Mutations in a minibinder against a GntR family transcriptional regulator

Target, a GntR family transcriptional regulator from Micrococcaceae, or one domain of it: MVPPAITTVPSSMTAPPGWPVTRRPRLANGAPVSVDESWLPPHLLPDLLSSDLTGSLYRALGAAGHPVEQAEQTVEAAAASVETAALLGIAPGAPVLLFKRRSFTGTEEPGTPIEYAISTYRSDRYQVSMRLALG

Starting binder, 86 residues: GIKLKVTYDPKTENVKVEAENLDLLSALIIGASVQNAAFFEKSFGRPVKWDMELRTKRGDLLRVVIVVKDGKVTVDHEVLEPAPPN

Predicted structure:
């Protein structure tokens, strides 16, 4: 038996060691659509804990001199964990989309990292209409 | 070829994806990416642009550019590499 050859995603899309994490659901029209997990540099955490970590996290970062100027993101499919499913109100193991993101401040290349994030989106909230056209 | 139209309602935050010749997973990724971009535009208070590439199930390399400004979404796409014939 020969296992398939699979190219793994580079390890640079993983949480930096030692960064604290916050977790919050995001609502669309009052219903949860994603669970956002943000890993932030430890030296920024005290200032950020006094702020609203939903919409105002990024405004608080900007006000503190660390605006998000650039980000890189990958998306992959996965099965919802029991904990994520509970936060989203979906069945455990339901299909989700994982958005893994590194965010940077500054316009230089490379920018300074200021956030690693995983946003887990339920997949059943997107109306998709498709038409087959045969040529 | 691939045809793609995305509609975003800023009041309900619902995303609708209409596509031809595109697999369901690719369409869902695009739909969720639009919602992600809209979230960022609201959170930042500034326009957001995602310039993404994805490999479709058929093997096309598809570029998708999502711009969100004032809750309004524009999505453009381009096939960079077409799928091999089958």
């Amino acid at each position: 038996m020969v296992p398939p050859a699979i190219t793994t995603v580079p390890s640079s899309m993983t949480a930096p060691p030692g960064w604290p994490v916050t977790r919050r659901p995001r609502l669309a029209n009052g219903a949860p659509v994603s669970v956002d997990e943000s890993w932030l540099p430890p030296h920024l955490l005290p200032d950020l804990l006094s702020s609203d970590l939903t919409g105002s996290l990024y405004r608080a970062l900007g006000a503190a001199g660390h605006p998000v100027e650039q980000a890189e993101q990958t998306v992959e499919a996965a099965a919802a964990s029991v904990e994520t499913a509970a936060l989203l109100g979906i069945a455990p193991g339901a299909p989700v989309l994982l958005f893994k993101r590194r965010s940077f401040t500054g316009t230089e290349e490379p920018g300074t990292p200021i956030e690693y994030a995983i946003s887990t989106y339920r997949s059943d909230r997107y109306q998709v209409s498709m038409r087959l056209a045969l040529g | 070829g691939i045809k793609l139209k995305v509609t975003y309602d800023p009041k309900t935050e619902n995303v609708k994806v209409e596509a031809e010749n595109l697999d369901l997973l690719s369409a869902l990724i695009i739909g969720a990416s639009v919602q992600n971009a809209a979230f960022f535009e609201k959170s930042f208070g500034r326009p957001v642009k995602w310039d993404m590439e994805l490999r479709t199930k058929r093997g096309d390399l598809l570029r998708v550019v999502i711009v969100v400004k004032d809750g309004k979404v524009t999505v453009d796409h381009e096939v960079l590499e077409p799928a091999p014939p089958n």

The site combines a strand edge with a largely hydrophobic surface. The binder's second strand pairs with target Q127, S129 and R131 through backbone hydrogen bonds. Its first helix runs from target V128 and M130 across F99, Y121 and Y126 to R26, Y58 and V68. Every structure and effect described here is a prediction, and none comes from measurement. The starting binder serves as the current lead until a mutant surpasses it.

G31A, in the binder's first helix, makes predicted binding stronger. Glycine only grazes target Y126, whereas the alanine methyl group rests against it. The gain probably comes from this contact, perhaps aided by alanine's greater preference for a helix. The mutant becomes the current lead.

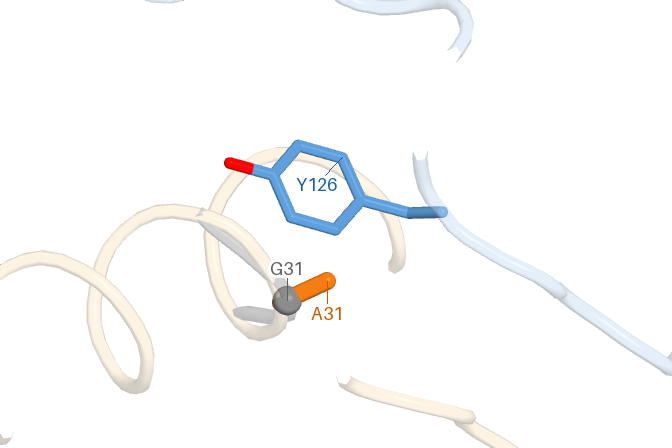
G31A beside target Y126, with the old side chain in gray, the new one in orange and the target in blue. In every panel, a dashed line is a polar contact in that particular model; only those that persist from model to model count as bonds in the text.

K16S in the second strand and F44M at the end of the helix are together expected to help, and both are kept. Serine retains the contact with target Q127, and methionine those with target Y58 and V68. Flexible methionine may fit there more easily than a ring, but the unchanged contacts single out neither mutation.

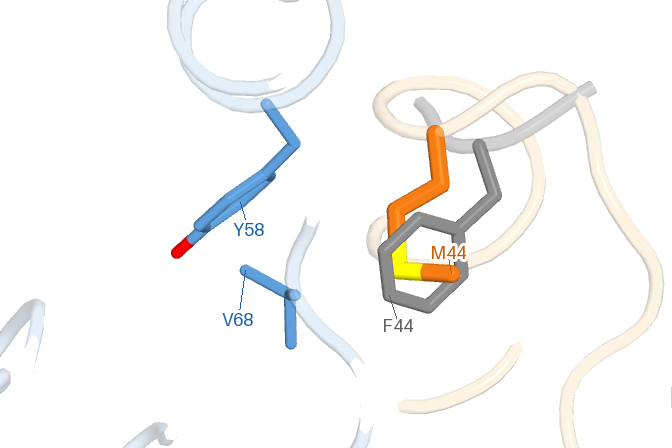
F44M with target Y58 and V68.

L25R leaves predicted binding about the same and is not kept. This helix leucine only brushes target L97, and arginine finds no stable partner, which suggests that the position contributes little to the interface.

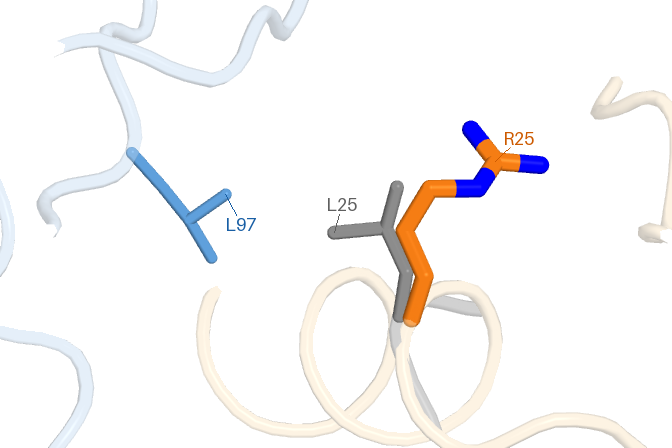
L25R with target L97.

With I29L and A31V in the helix, the mutant is far less likely to bind, by the model, and is dropped. In the current lead, I29 lies against target V75 and L97, and A31 against target Y126. The mutant cannot be placed reliably, so its contacts are unknown. Branched valine may be too bulky beside Y126, or leucine may be the wrong shape at 29.

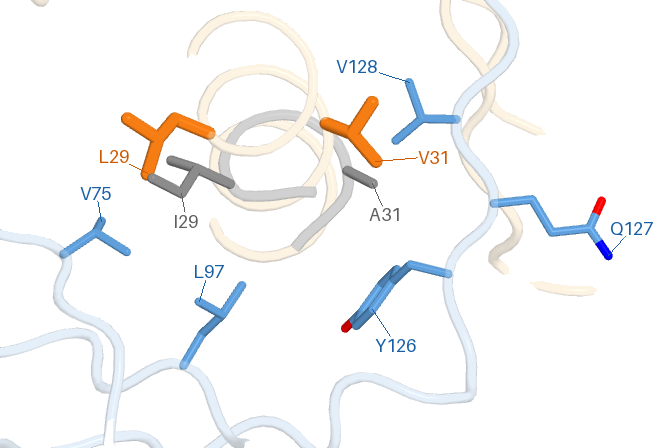
I29L and A31V with target V75, L97 and Y126.

Predicted binding is much weaker with E13D, V15A and V17S in the second strand, and none is kept. D13 still meets target A28 and S17 preserves the strand pairing, but A15 largely loses valine's contact with target Y126. Binder A32 and F39 also lose contacts, although binder Q35 gains a hydrogen bond to Y126. The strand seems to need hydrophobic side chains as well as backbone bonds.

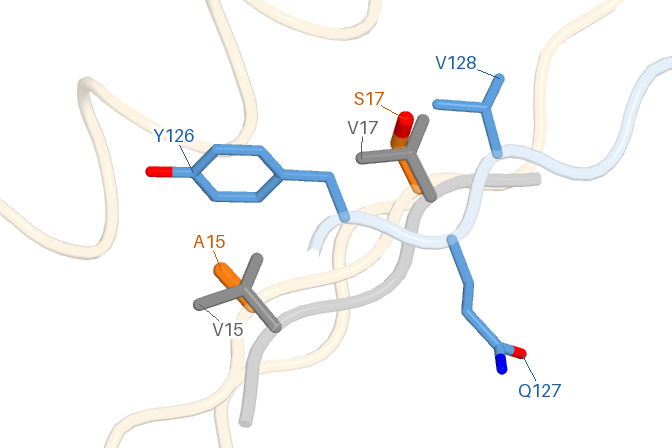
V15A and V17S with target Y126, Q127 and V128.

A19V in the second strand and L24D early in the helix are expected to hurt greatly, so the current lead stands. V19 keeps its backbone bonds and adds a contact with target M130. D24 also touches M130, but both it and binder L28 lose target V128. Placing a carboxylate on this hydrophobic patch is a plausible cause, though not an isolated one.

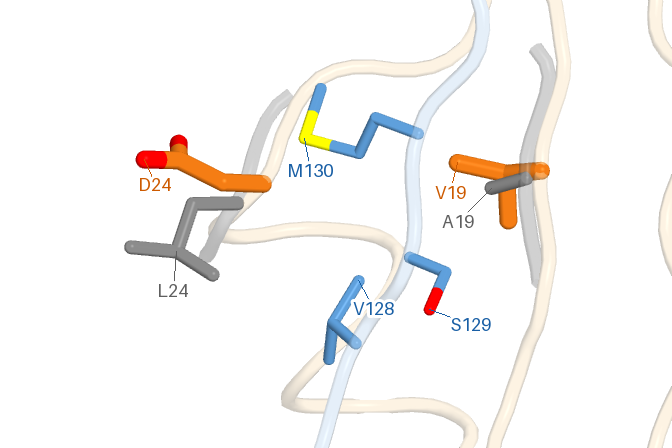
A19V and L24D with target V128, S129 and M130.

Combining E20S in the second strand with Q35V and F40H in the helix makes predicted binding far weaker, and the mutant is discarded. In the current lead, E20 meets target R131, Q35 meets target V33, Y121 and Y126, and F40 meets target Y58 and R101. No dependable arrangement emerges for the mutant. Valine's poor fit to a helix and histidine's polarity are both possible causes.

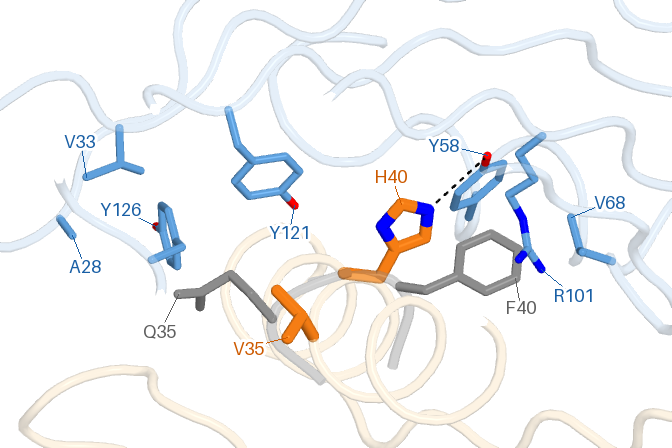
Q35V and F40H with target V33, Y58, R101, Y121 and Y126.

The helix pair F39L and M44R is less likely to bind, by the model, and is not adopted. Leucine stays against target R26 and Y121 but lacks the ring's contacts with target L27 and V33. R44 trades side-chain contact with target V68 for a hydrogen bond to its backbone, a bond that binder R46 loses. Reduced hydrophobic contact at either position could be responsible.

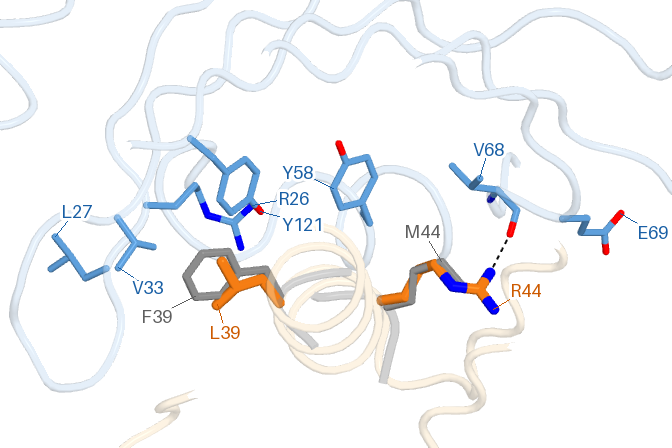
F39L and M44R with target R26, L27, V33, Y58, V68 and Y121.

E13L and E20Y, both in the second strand, are expected to make little difference and are left out. The new side chains touch target A28 and R131, respectively, as the glutamates do. Neither position appears to depend on a negative charge.

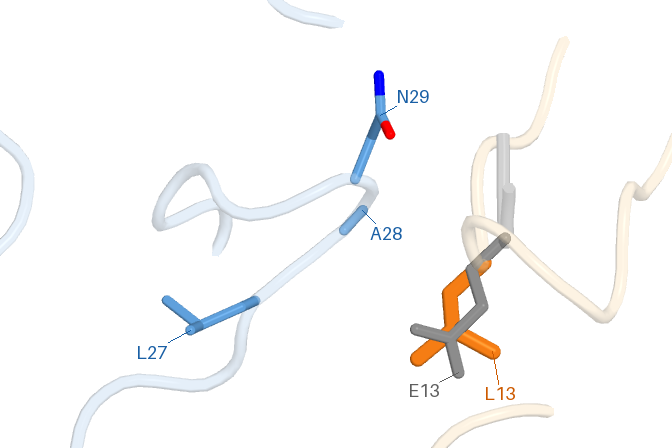
E13L with target L27, A28 and N29.

Predicted binding weakens with S43V and G45A, where the helix gives way to a loop, and neither is kept. Valine still touches target Y58 but cannot make serine's hydrogen bond to target R26. Position 45 only skims target R59 in either form. The cost may lie in the missing hydroxyl or in a turn that needs glycine's flexibility.

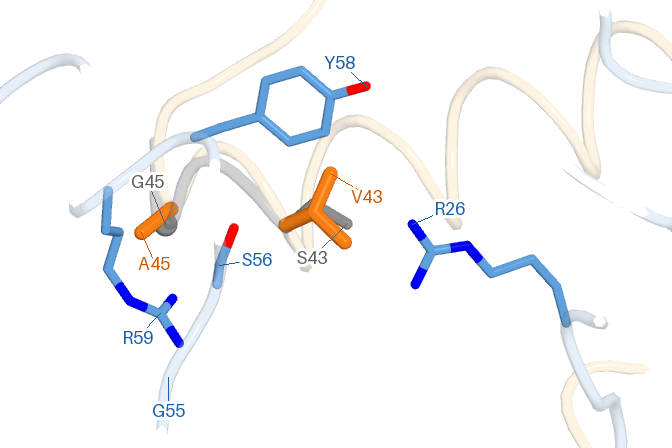
S43V and G45A with target R26, Y58 and R59.

L28V and K42W, both in the helix, are expected to hurt and are set aside. The shorter valine scarcely reaches target V128, on which leucine rests, and binder V15, A32 and F39 lose contacts too. W42 keeps the backbone hydrogen bond to target R59. This pattern points toward position 28 without clearing the tryptophan.

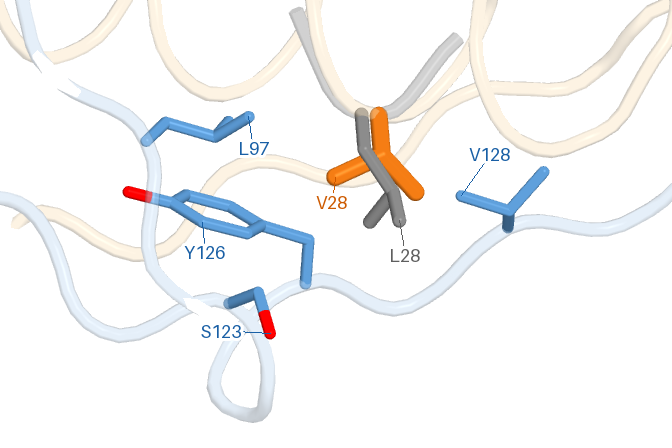
L28V with target L97, S123, Y126 and V128.

A mutant carrying A27N and F39I in the helix is much less likely to bind, by the model, and is rejected. Asparagine stays on target V128 and adds a hydrogen bond to the backbone of target S129. Isoleucine touches target R26 but gives up L27, V33 and Y121. Loss of the ring, or a polar group beside V128, may outweigh the new bond.

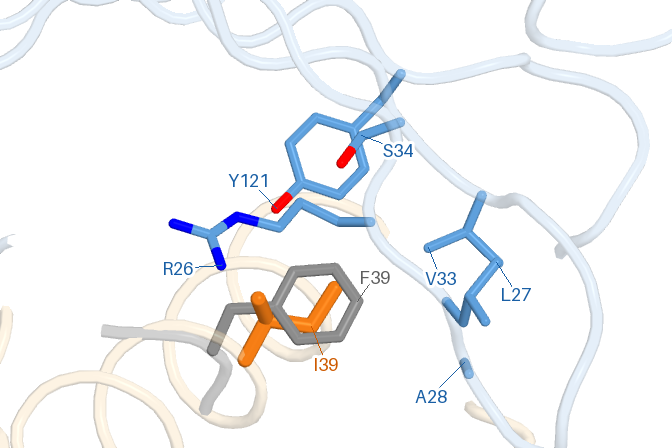
F39I with target R26, L27, V33 and Y121.

With the helix mutations A27L and F40Y, predicted binding is weaker, and the current lead is unchanged. Binder L27 extends to target M130, while binder L28 loses target V128. Tyrosine meets target Y58 and R101 just as phenylalanine does. Crowding near V128 or a poorly accommodated hydroxyl could explain the decline.

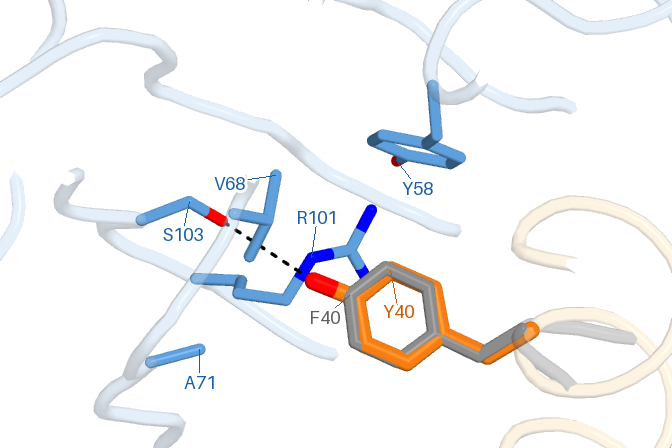
F40Y with target Y58, V68 and R101.

Q35D in the helix, with W50Q and M52L in the third strand, gives stronger predicted binding and a new current lead. Aspartate leaves target V33 but forms a salt bridge with target R26 and a hydrogen bond to target Y126. Q50 gives up most of tryptophan's contact with target A71, Q73 and R101, and position 52 has no lasting partner before or after. Binder F39 loses target L27, V33 and Y121, so those contacts are evidently dispensable here. The charge pairing is an attractive explanation, but the three mutations share the credit.

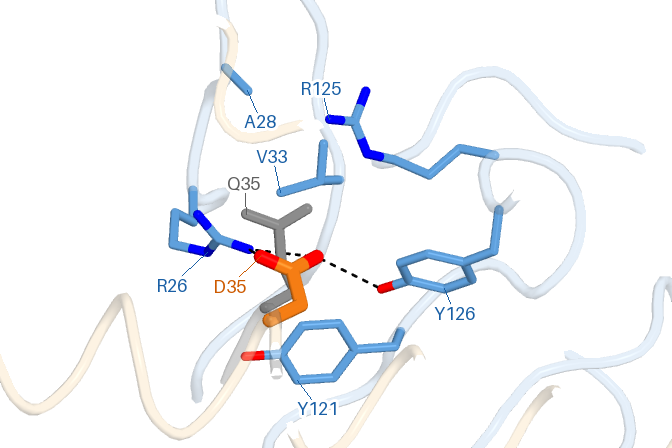
Q35D with target R26, V33, Y121, R125 and Y126.

D23R, in the loop before the helix, and F39K within it are expected to hurt badly and are not retained. Position 23 remains at the fringe of target M130, and lysine still touches target R26, so the contacts explain little. Repulsion between the lysine and R26 is one possibility.

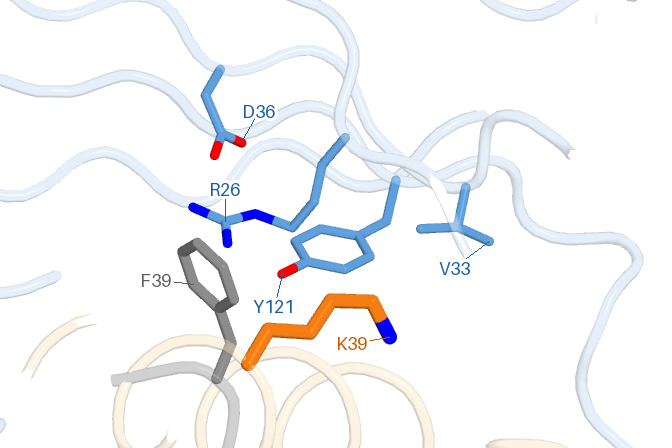
F39K with target R26, V33, D36 and Y121.

N36Q in the helix and K49V in the third strand make the design more likely to bind, by the model, and both join the current lead. Glutamine keeps the hydrogen bond to target Q73, while losing one to target Y121 and the contact with target F99. Where lysine has no steady partner, V49 pairs its backbone with target I6. Valine favors strands and may help establish this additional pairing, though its effect is not isolated.

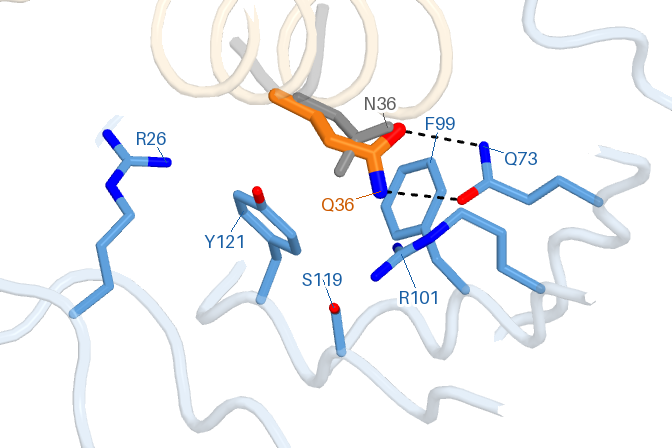
N36Q with target Q73, F99 and Y121.

Predicted binding is essentially unchanged by D35E in the helix, and aspartate stays. Glutamate preserves the salt bridge with target R26 and touches target V33, but loses aspartate's bridge to target R125 and its contacts with Y121 and Y126. The shared charge pairing with R26 may matter more than side-chain length.

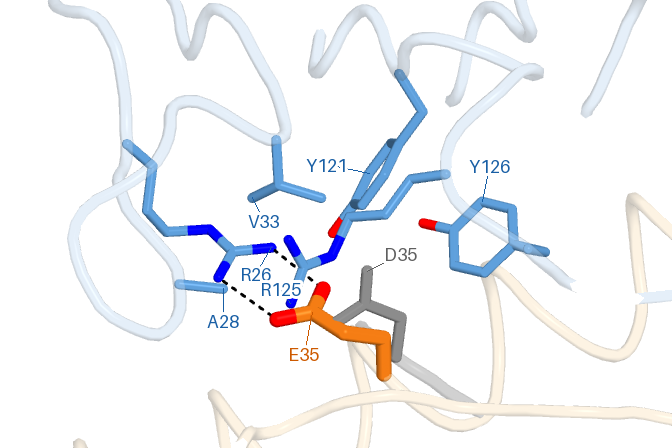
D35E with target R26, V33, Y121, R125 and Y126.

The best design carries K16S, G31A, Q35D, N36Q, F44M, K49V, W50Q and M52L, and its predicted binding is far stronger than that of the starting binder. Its interface is modelled with confidence.

Final sequence: GIKLKVTYDPKTENVSVEAENLDLLSALIIAASVDQAAFFEKSMGRPVVQDLELRTKRGDLLRVVIVVKDGKVTVDHEVLEPAPPN

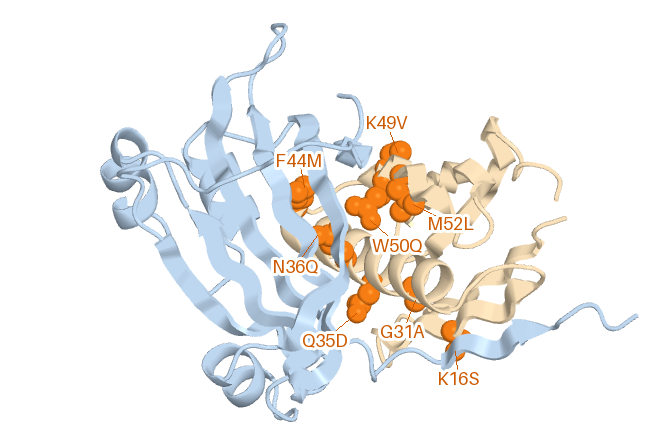
The final complex, with the target in pale blue, the binder in pale orange and side chains that differ from the start as orange spheres.

The predictions favor a binder that pairs with the target along two strands and covers the hydrophobic surface with a helix. Binder V15, V17 and A19 pair with target Q127, S129 and R131, while binder V49 and D51 pair with target I6 and T8. In the helix, the favored residues are leucines at 24 and 28 and alanine at 27 around target V128, isoleucine at 29 against target V75, and alanines at 31 and 32 against target Y126. Only the gain from A31 is isolated by a single mutation.

Farther along the binder, the predictions favor an acid at 35 facing target R26, an amide at 36 for target Q73, phenylalanines at 39 and 40, serine at 43, and methionine at 44 against target Y58 and V68. Binder positions 13, 20 and 25 tolerate the changes tried. The changes to avoid, all inferred from combined mutations, are shrinking the hydrophobic side chains at 15, 17 or 28, putting a charge at 24, enlarging the alanines at 27 or 31, replacing either phenylalanine, and altering S43 and G45 at the end of the helix.